Client: The target is a PIR superfamily protein from Moraxellaceae, possibly a single domain of it: MNKLRDTINAFNNSITILNKACYDKQSLFLFFTFIDQLGWLSSSTEFSDGADFRNWLETYCDLTKLRCTSVDLWNTRCSFLHMGTAEHKHFNSKKHFRLAFYQNIDLSDQELVIEERKYQNPTKLVDVFDLYNCINDGIEEFIQNVESDPYLKSSVLDKCEKMNNLYIL

The starting binder is this nanobody: EVQLVESGGGLVQPGGSLRLSCAASGFTFDIYPMSWVRQAPGKGLEWVATIFQDPSLIDYVDSVKGRFTISRDNAKKSLYLQMNSLRAEDTAVYYCAKGYFFPLSGLSRGQGTLVTVSS

A model of the two together, with the target as the first chain:
Amino acid sequence: MNKLRDTINAFNNSITILNKACYDKQSLFLFFTFIDQLGWLSSSTEFSDGADFRNWLETYCDLTKLRCTSVDLWNTRCSFLHMGTAEHKHFNSKKHFRLAFYQNIDLSDQELVIEERKYQNPTKLVDVFDLYNCINDGIEEFIQNVESDPYLKSSVLDKCEKMNNLYIL
Amino acid sequence: EVQLVESGGGLVQPGGSLRLSCAASGFTFDIYPMSWVRQAPGKGLEWVATIFQDPSLIDYVDSVKGRFTISRDNAKKSLYLQMNSLRAEDTAVYYCAKGYFFPLSGLSRGQGTLVTVSS
């Protein structure tokens, strides 16, 4: 269990360092990479995909607090990673809400609706720290599930070990 | 169930010191940033300090820098606030809070401990 907690804290500390240094976009990008890894750690397979990303979120998180869905978060992750590519064009179809992020301001529901109307494409505003807290509460549920399931625990800890062995000096 | 129990408040003279403690239970303490917030009589909540999962990463509100020290003990699931050189404007109920800190309205916090700084 210490290897899982160390992995989680390495991501959270790195995200915090970037945010404190005013690299907010890079901090958020790393946070989506963290969700990718949580999906991978929890999957029964050696390789993960968008279904594993979304399944982790749906299994462990209460996304109703964020006013967005696991699909919205996956599309945002793909849009962010594929910016300036042909794949980015496909992920930004008109059928899904785009997400925009804000921090360090307290907006009411009415204020959020007013700000969302300013975008040409359908957009939902998400507070970055609400997102971070929602995912950390999901991580709490994930840790509890791993502790109580010997087969999941063995799989997750093996993957943490594989991650650690990638860059041994 | 998340439980946060603050203690160590009391009556102290200006220039005095107090050490606040928070006992945490019902969650994985070491994966969350932890904060102190306070509420002065008749006022809203004010953020005071945050200590992150890496305990060397710490932020304070400007009004307490150099006077207050936040710390955590992950083995004891405890959060601390050492308050030195206390001033009348530090009079408040102090709350221990779990998680990344903003917005204040959604805060997981305890019942608080009263600090009164008075002559």

Where do they meet?

Consultant: On a mostly helical surface. These structures are models, so read every binding effect as a prediction, not a measurement. Numbering is sequential along each chain, with no antibody scheme.

In the binder's CDR1, T28 hydrogen-bonds to target E140, D30 pairs with R5, I31 rests on I139 and I143, and Y32 hydrogen-bonds to N136 and D137. In CDR2, F52, D54, L57 and D59 line target N13, T16, I17 and K20. In CDR3, K98 pairs with target D137, while Y100, F102 and P103 cover the area around target F129.

Client: With Y100M, is binding tightened or loosened?

Consultant: Greatly loosened, the prediction says. Binder Y100 lies against target F129, Y132 and N133, whereas the methionine variant has no reliable placement. A flexible chain probably cannot replace a broad ring among those aromatic neighbors.

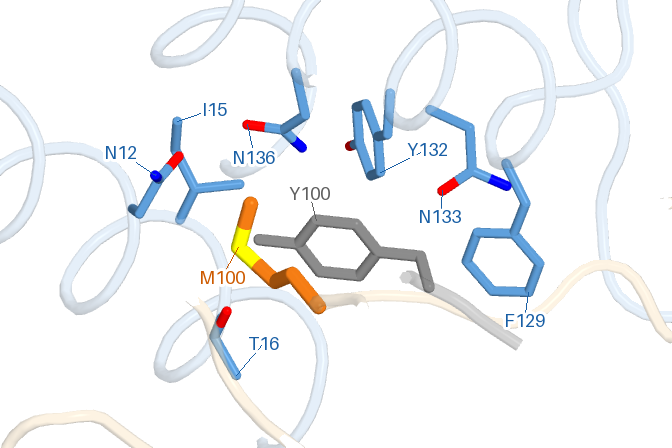
Y100M near target F129, Y132 and N133, with the old side chain gray, the new one orange and target residues blue. These views use one predicted model apiece and draw its polar contacts as dashes; the discussion ignores those that don't recur across predictions.

Client: I31T: keep or toss?

Consultant: Toss; predicted binding worsens sharply. Binder I31 meets the hydrophobic pair of target I139 and I143. Threonine is smaller and polar, which likely suits that patch poorly, and no dependable complex emerges.

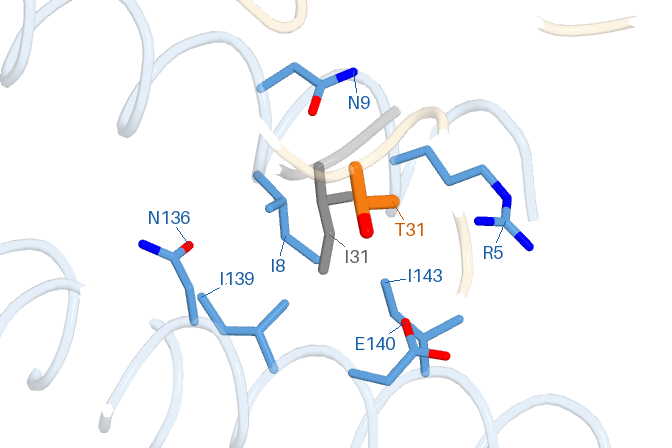
I31T beside target I139, E140 and I143.

Client: Tag the variant with D30E, F52L, I58E and Y100K: better, worse or tie?

Consultant: Far worse as modeled, with its docking uncertain. It removes the rings facing target T16 and F129, lengthens the acid paired with R5 and adds a charge near K20. No single substitution can be blamed.

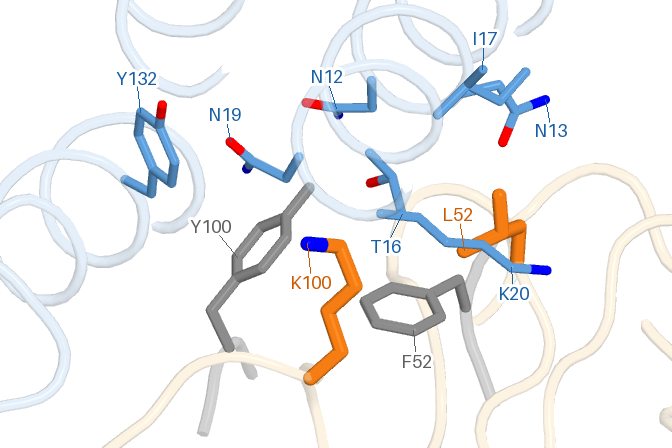
Y100K and F52L with target T16, K20 and Y132.

Client: Does D30S tighten or loosen binding?

Consultant: It loosens it, by the look of the model. Binder D30 forms a salt bridge with target R5, which neutral serine cannot. That may be the cost, though the variant's own contacts are unclear.

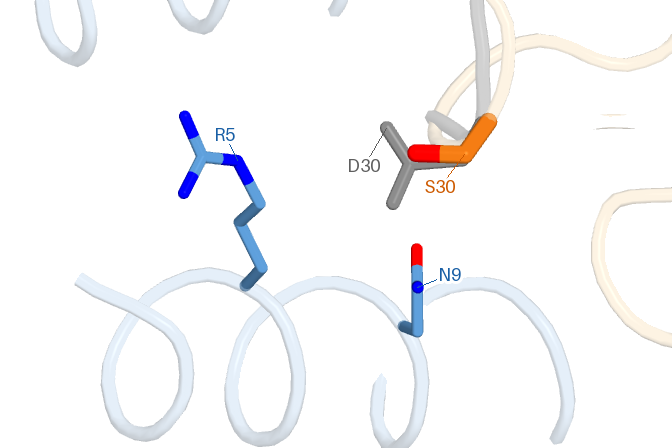
D30S near target R5 and N9.

Client: Keep or toss Q53N?

Consultant: Toss; expected binding falls steeply, and no clear binding mode remains. Binder Q53 only grazes target N9, N12, N13, T16 and N136. The shorter amide may lack reach, but such light contacts hardly explain the size of the loss.

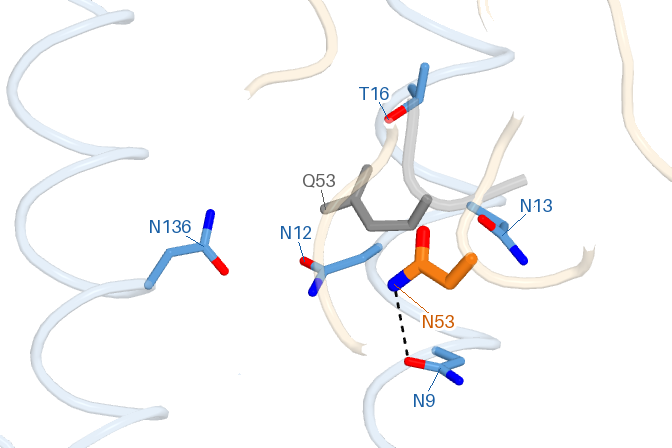
Q53N among target N9, N12, N13 and T16.

Client: Better, worse or tie for D30M, Q53H, L57Q and Y100M together?

Consultant: Much worse, computationally, and it cannot be placed with confidence. It drops the charge facing target R5 and puts a polar group where leucine covers T16 and I17. Y100M is already damaging alone, so the others' shares are unknown.

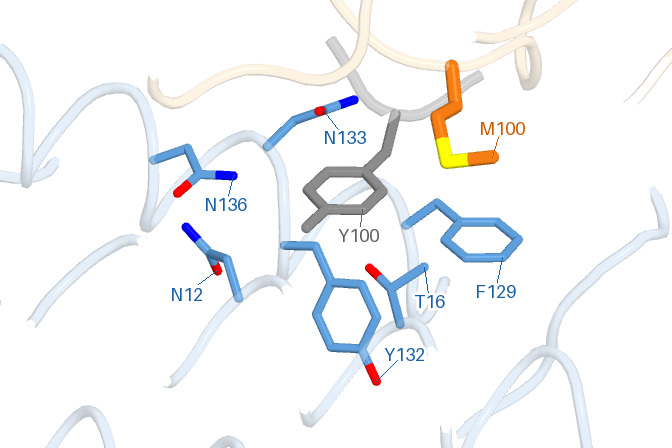
Y100M near target F129, Y132 and N133, with the variant overlaid on the parent's pose.

Client: Is binding tighter or looser with D54S?

Consultant: Far looser, in the prediction. Binder D54 sits against target N13 and makes a backbone hydrogen bond to it; serine yields no trustworthy pose. Since serine has the same backbone, aspartate's side chain may matter for fit or loop shape.

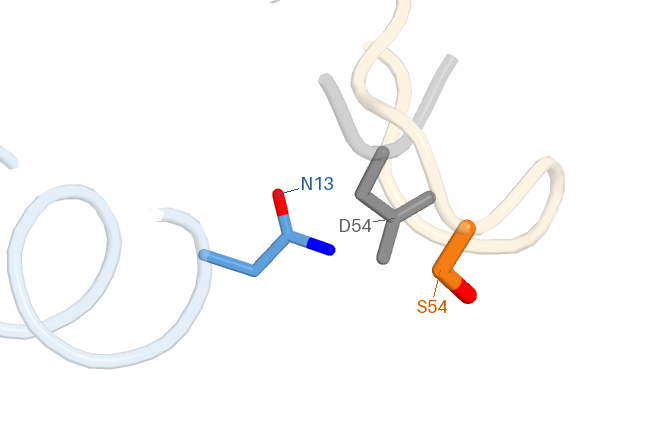
D54S beside target N13.

Client: And G99R, keep or toss?

Consultant: Toss; modeled binding is much weaker, with no settled pose. Binder G99 just brushes target N133. Arginine may crowd that spot, or CDR3 may need glycine's backbone freedom.

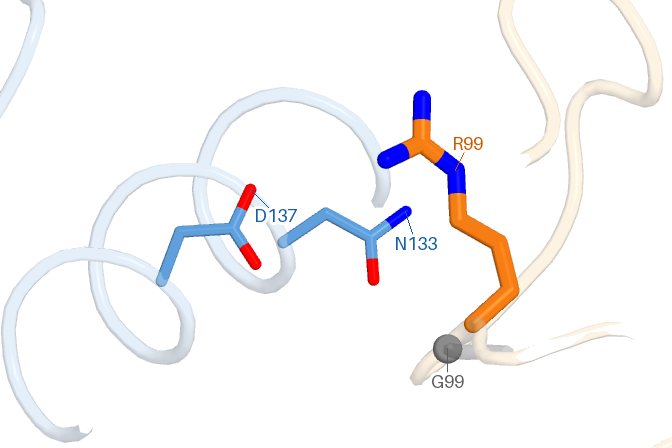
G99R near target N133 and D137.

Client: How would you tag F52N, L57V, D59N and Y100F combined?

Consultant: Worse by a wide predicted margin, and the complex is uncertain. This step shrinks the side chains over target T16 and I17, neutralizes the partner of K20 and removes binder Y100's hydroxyl. Their effects cannot be separated. The starting design remains the parent.

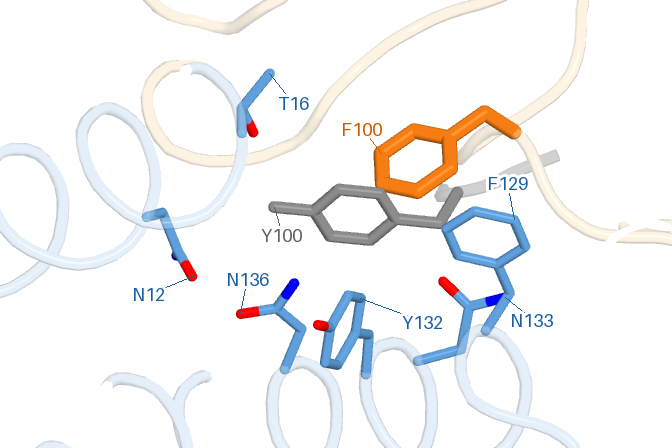
Y100F near target F129, Y132 and N133, with the variant overlaid on the parent's pose.

Client: With F52Y, tightened or loosened?

Consultant: Greatly tightened, going by the model. Tyrosine lies on target T16 just as phenylalanine does, and binder Q53 now settles against target N9. The added hydroxyl may subtly adjust CDR2, though the contacts only partly explain the gain. This becomes the parent.

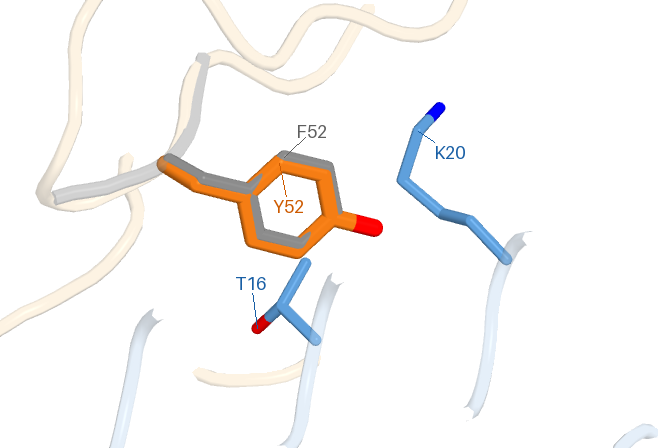
F52Y beside target T16 and K20.

Client: T28W: keep or toss?

Consultant: Toss; predicted binding drops heavily. Tryptophan reaches target R5 and I143 and retains the backbone hydrogen bond to E140, but forfeits threonine's side-chain bond to that glutamate. Binder D30 and Q53 also lose their contacts with target N9. Added bulk seems a poor trade for a well-placed hydroxyl.

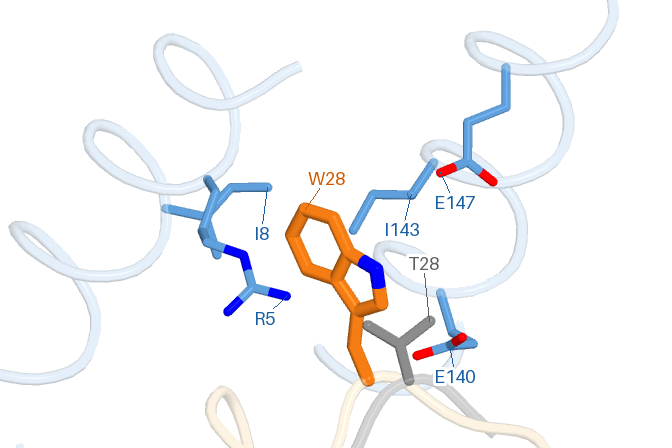
T28W among target R5, E140 and I143.

Client: Is Y52N better, worse or a tie?

Consultant: Much worse, as computed. The parent's ring covers target T16, while the asparagine variant finds no convincing position. A small polar amide probably offers too little packing surface.

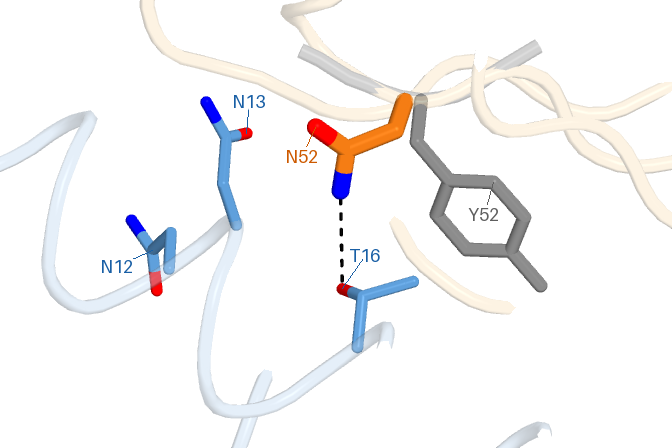
Y52N near target N12, N13 and T16.

Client: Does F101I tighten or loosen things?

Consultant: Seemingly neither, in the prediction. Binder F101 only skims target F129, and isoleucine makes no lasting contact, so this ring looks dispensable. The parent stays.

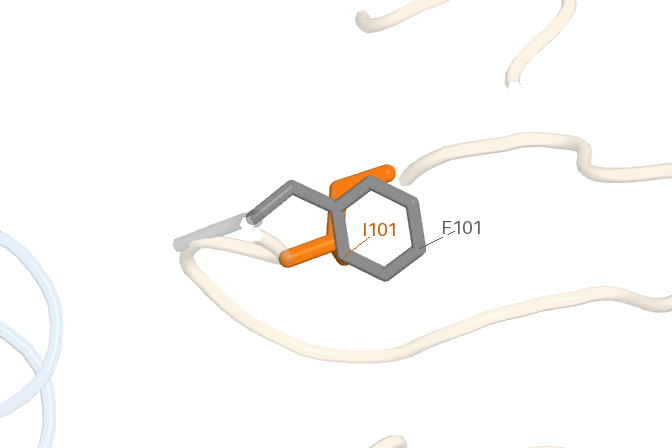
F101I, with no target residue close enough to draw.

Client: Keep or toss F101K?

Consultant: Keep; predicted binding improves. Lysine leans on target F129, plausibly through its long hydrocarbon stem. Binder I31 and F102 gain backbone hydrogen bonds to target N136 and N133, respectively, and binder Y32 meets target E140, although D30's salt bridge to R5 goes. The parent now carries F52Y and F101K.

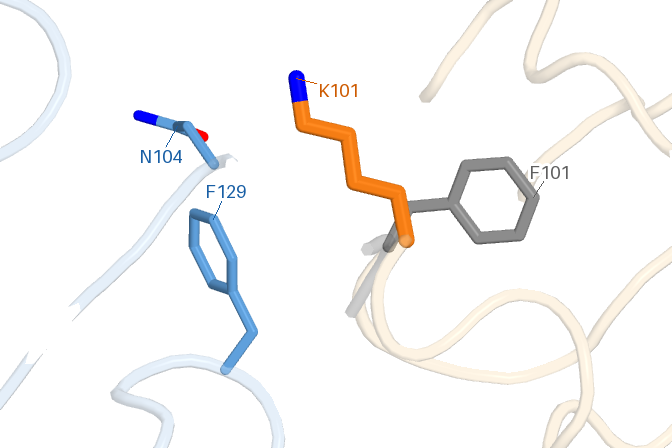
F101K beside target N104 and F129.

Client: Which tag does Y52M get?

Consultant: Worse, and by a lot in the model. Tyrosine's contact with target T16 gives way to an unreliable pose. With methionine faring poorly as well as asparagine, hydrophobicity alone seems insufficient; the flat ring probably matters.

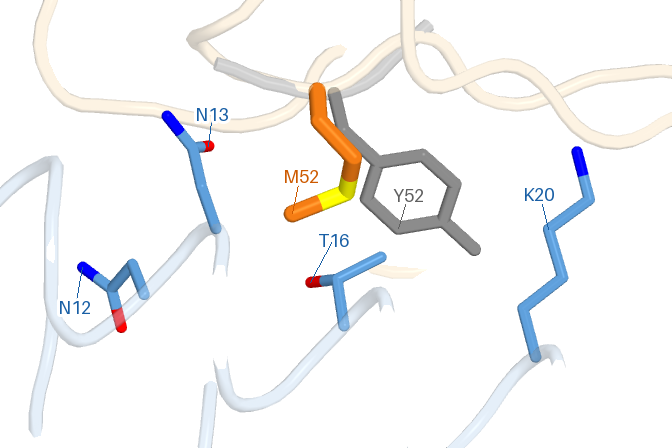
Y52M near target N13, T16 and K20.

Client: With I31L, Y32F, Y100F and F102H, is binding tightened or loosened?

Consultant: Loosened a great deal, by prediction. Binder L31 still reaches target I143, and F100 retains tyrosine's contacts. Binder H102 stays on target F129 but trades N104 and N133 for D106. Binder F32 loses the hydrogen bonds to target N136 and D137, and contacts with N9 also go. The missing Y32 hydroxyl is a plausible cause, but no variant isolates it.

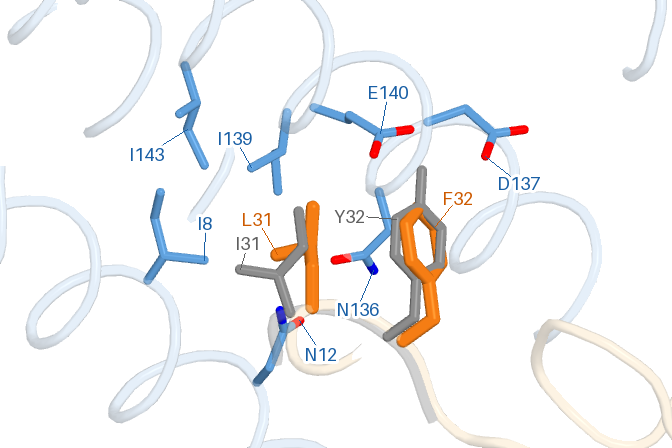
I31L and Y32F with target N136, D137, I139, E140 and I143.

Client: D30N: keep or toss?

Consultant: Either; expected binding is about the same, so the parent retains D30. Both residues make a backbone hydrogen bond to target N9. This parent already lacks the salt bridge to R5, which may be why losing the charge costs less than with D30S.

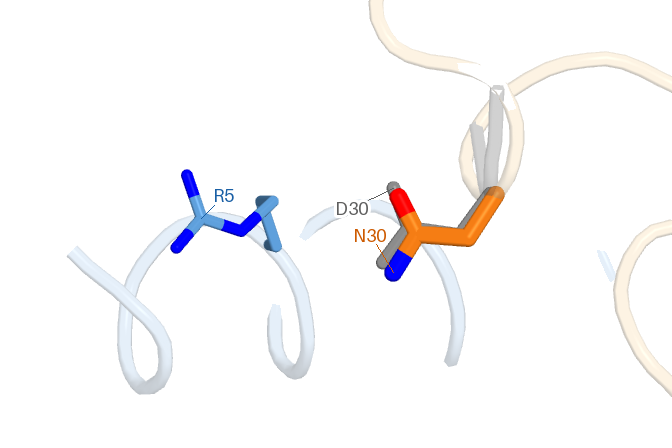
D30N near target R5.

Client: Tag the variant with Y52F, L57I, F102G and P103S.

Consultant: Better, as predicted, and it becomes the parent. Binder F52 stays on target T16, while I57 holds T16 and I17 and exchanges N13 for K20. Binder G102 gives up the ring's packing, but K101 takes over the backbone hydrogen bond to target N133. Binder S103 replaces proline's packing on target D130 with a backbone hydrogen bond. Contacts with target N9 and binder I31's bond to N136 are lost. A more flexible CDR3 may settle better, but no substitution earns the credit alone, including the return to F52.

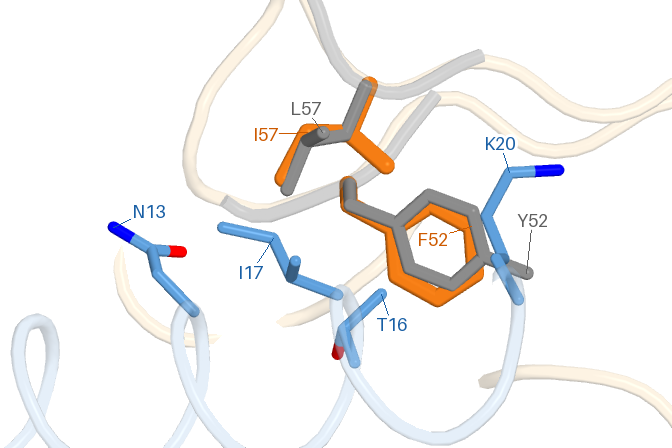
L57I and Y52F with target N13, T16, I17 and K20.

Client: Which design is best overall?

Consultant: That one, carrying L57I, F101K, F102G and P103S relative to the start. Its modeled interface is confident, and its predicted binding is far better than the starting design's: EVQLVESGGGLVQPGGSLRLSCAASGFTFDIYPMSWVRQAPGKGLEWVATIFQDPSIIDYVDSVKGRFTISRDNAKKSLYLQMNSLRAEDTAVYYCAKGYKGSLSGLSRGQGTLVTVSS

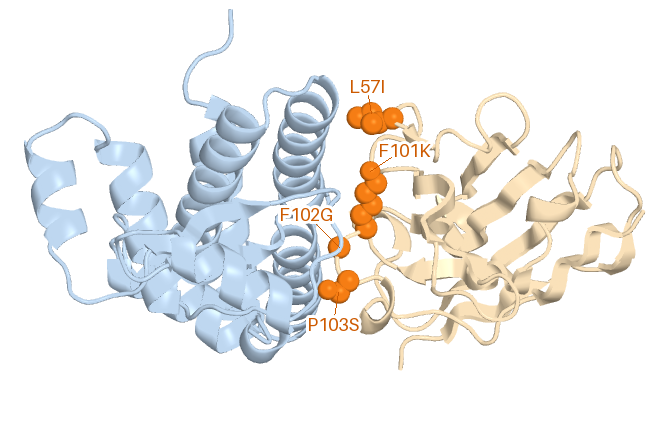
The final complex, with the target pale blue, the binder pale orange and side chains that differ from the start as orange spheres.

Client: So what does this target want from a binder?

Consultant: In CDR1, the predictions favor a small hydrogen-bonding side chain at 28 for target E140, a hydrophobic one at 31 for I139 and I143, and probably tyrosine at 32 for N136 and D137.

In CDR2, they favor an aromatic ring at 52 over target T16, glutamine at 53, aspartate at 54 and a branched hydrophobic residue at 57. Binder D30, D59 and K98 complement target R5, K20 and D137, though the first pairing comes and goes.

In CDR3, they favor glycine at 99, tyrosine at 100 and lysine at 101, around target F129 and N133. Small residues at 102 and 103 fare well in the combination tried.

They argue against bulk at 28 or 99, a small polar residue at 31, shorter side chains at 53 or 54, and giving up the ring at 52 or 100.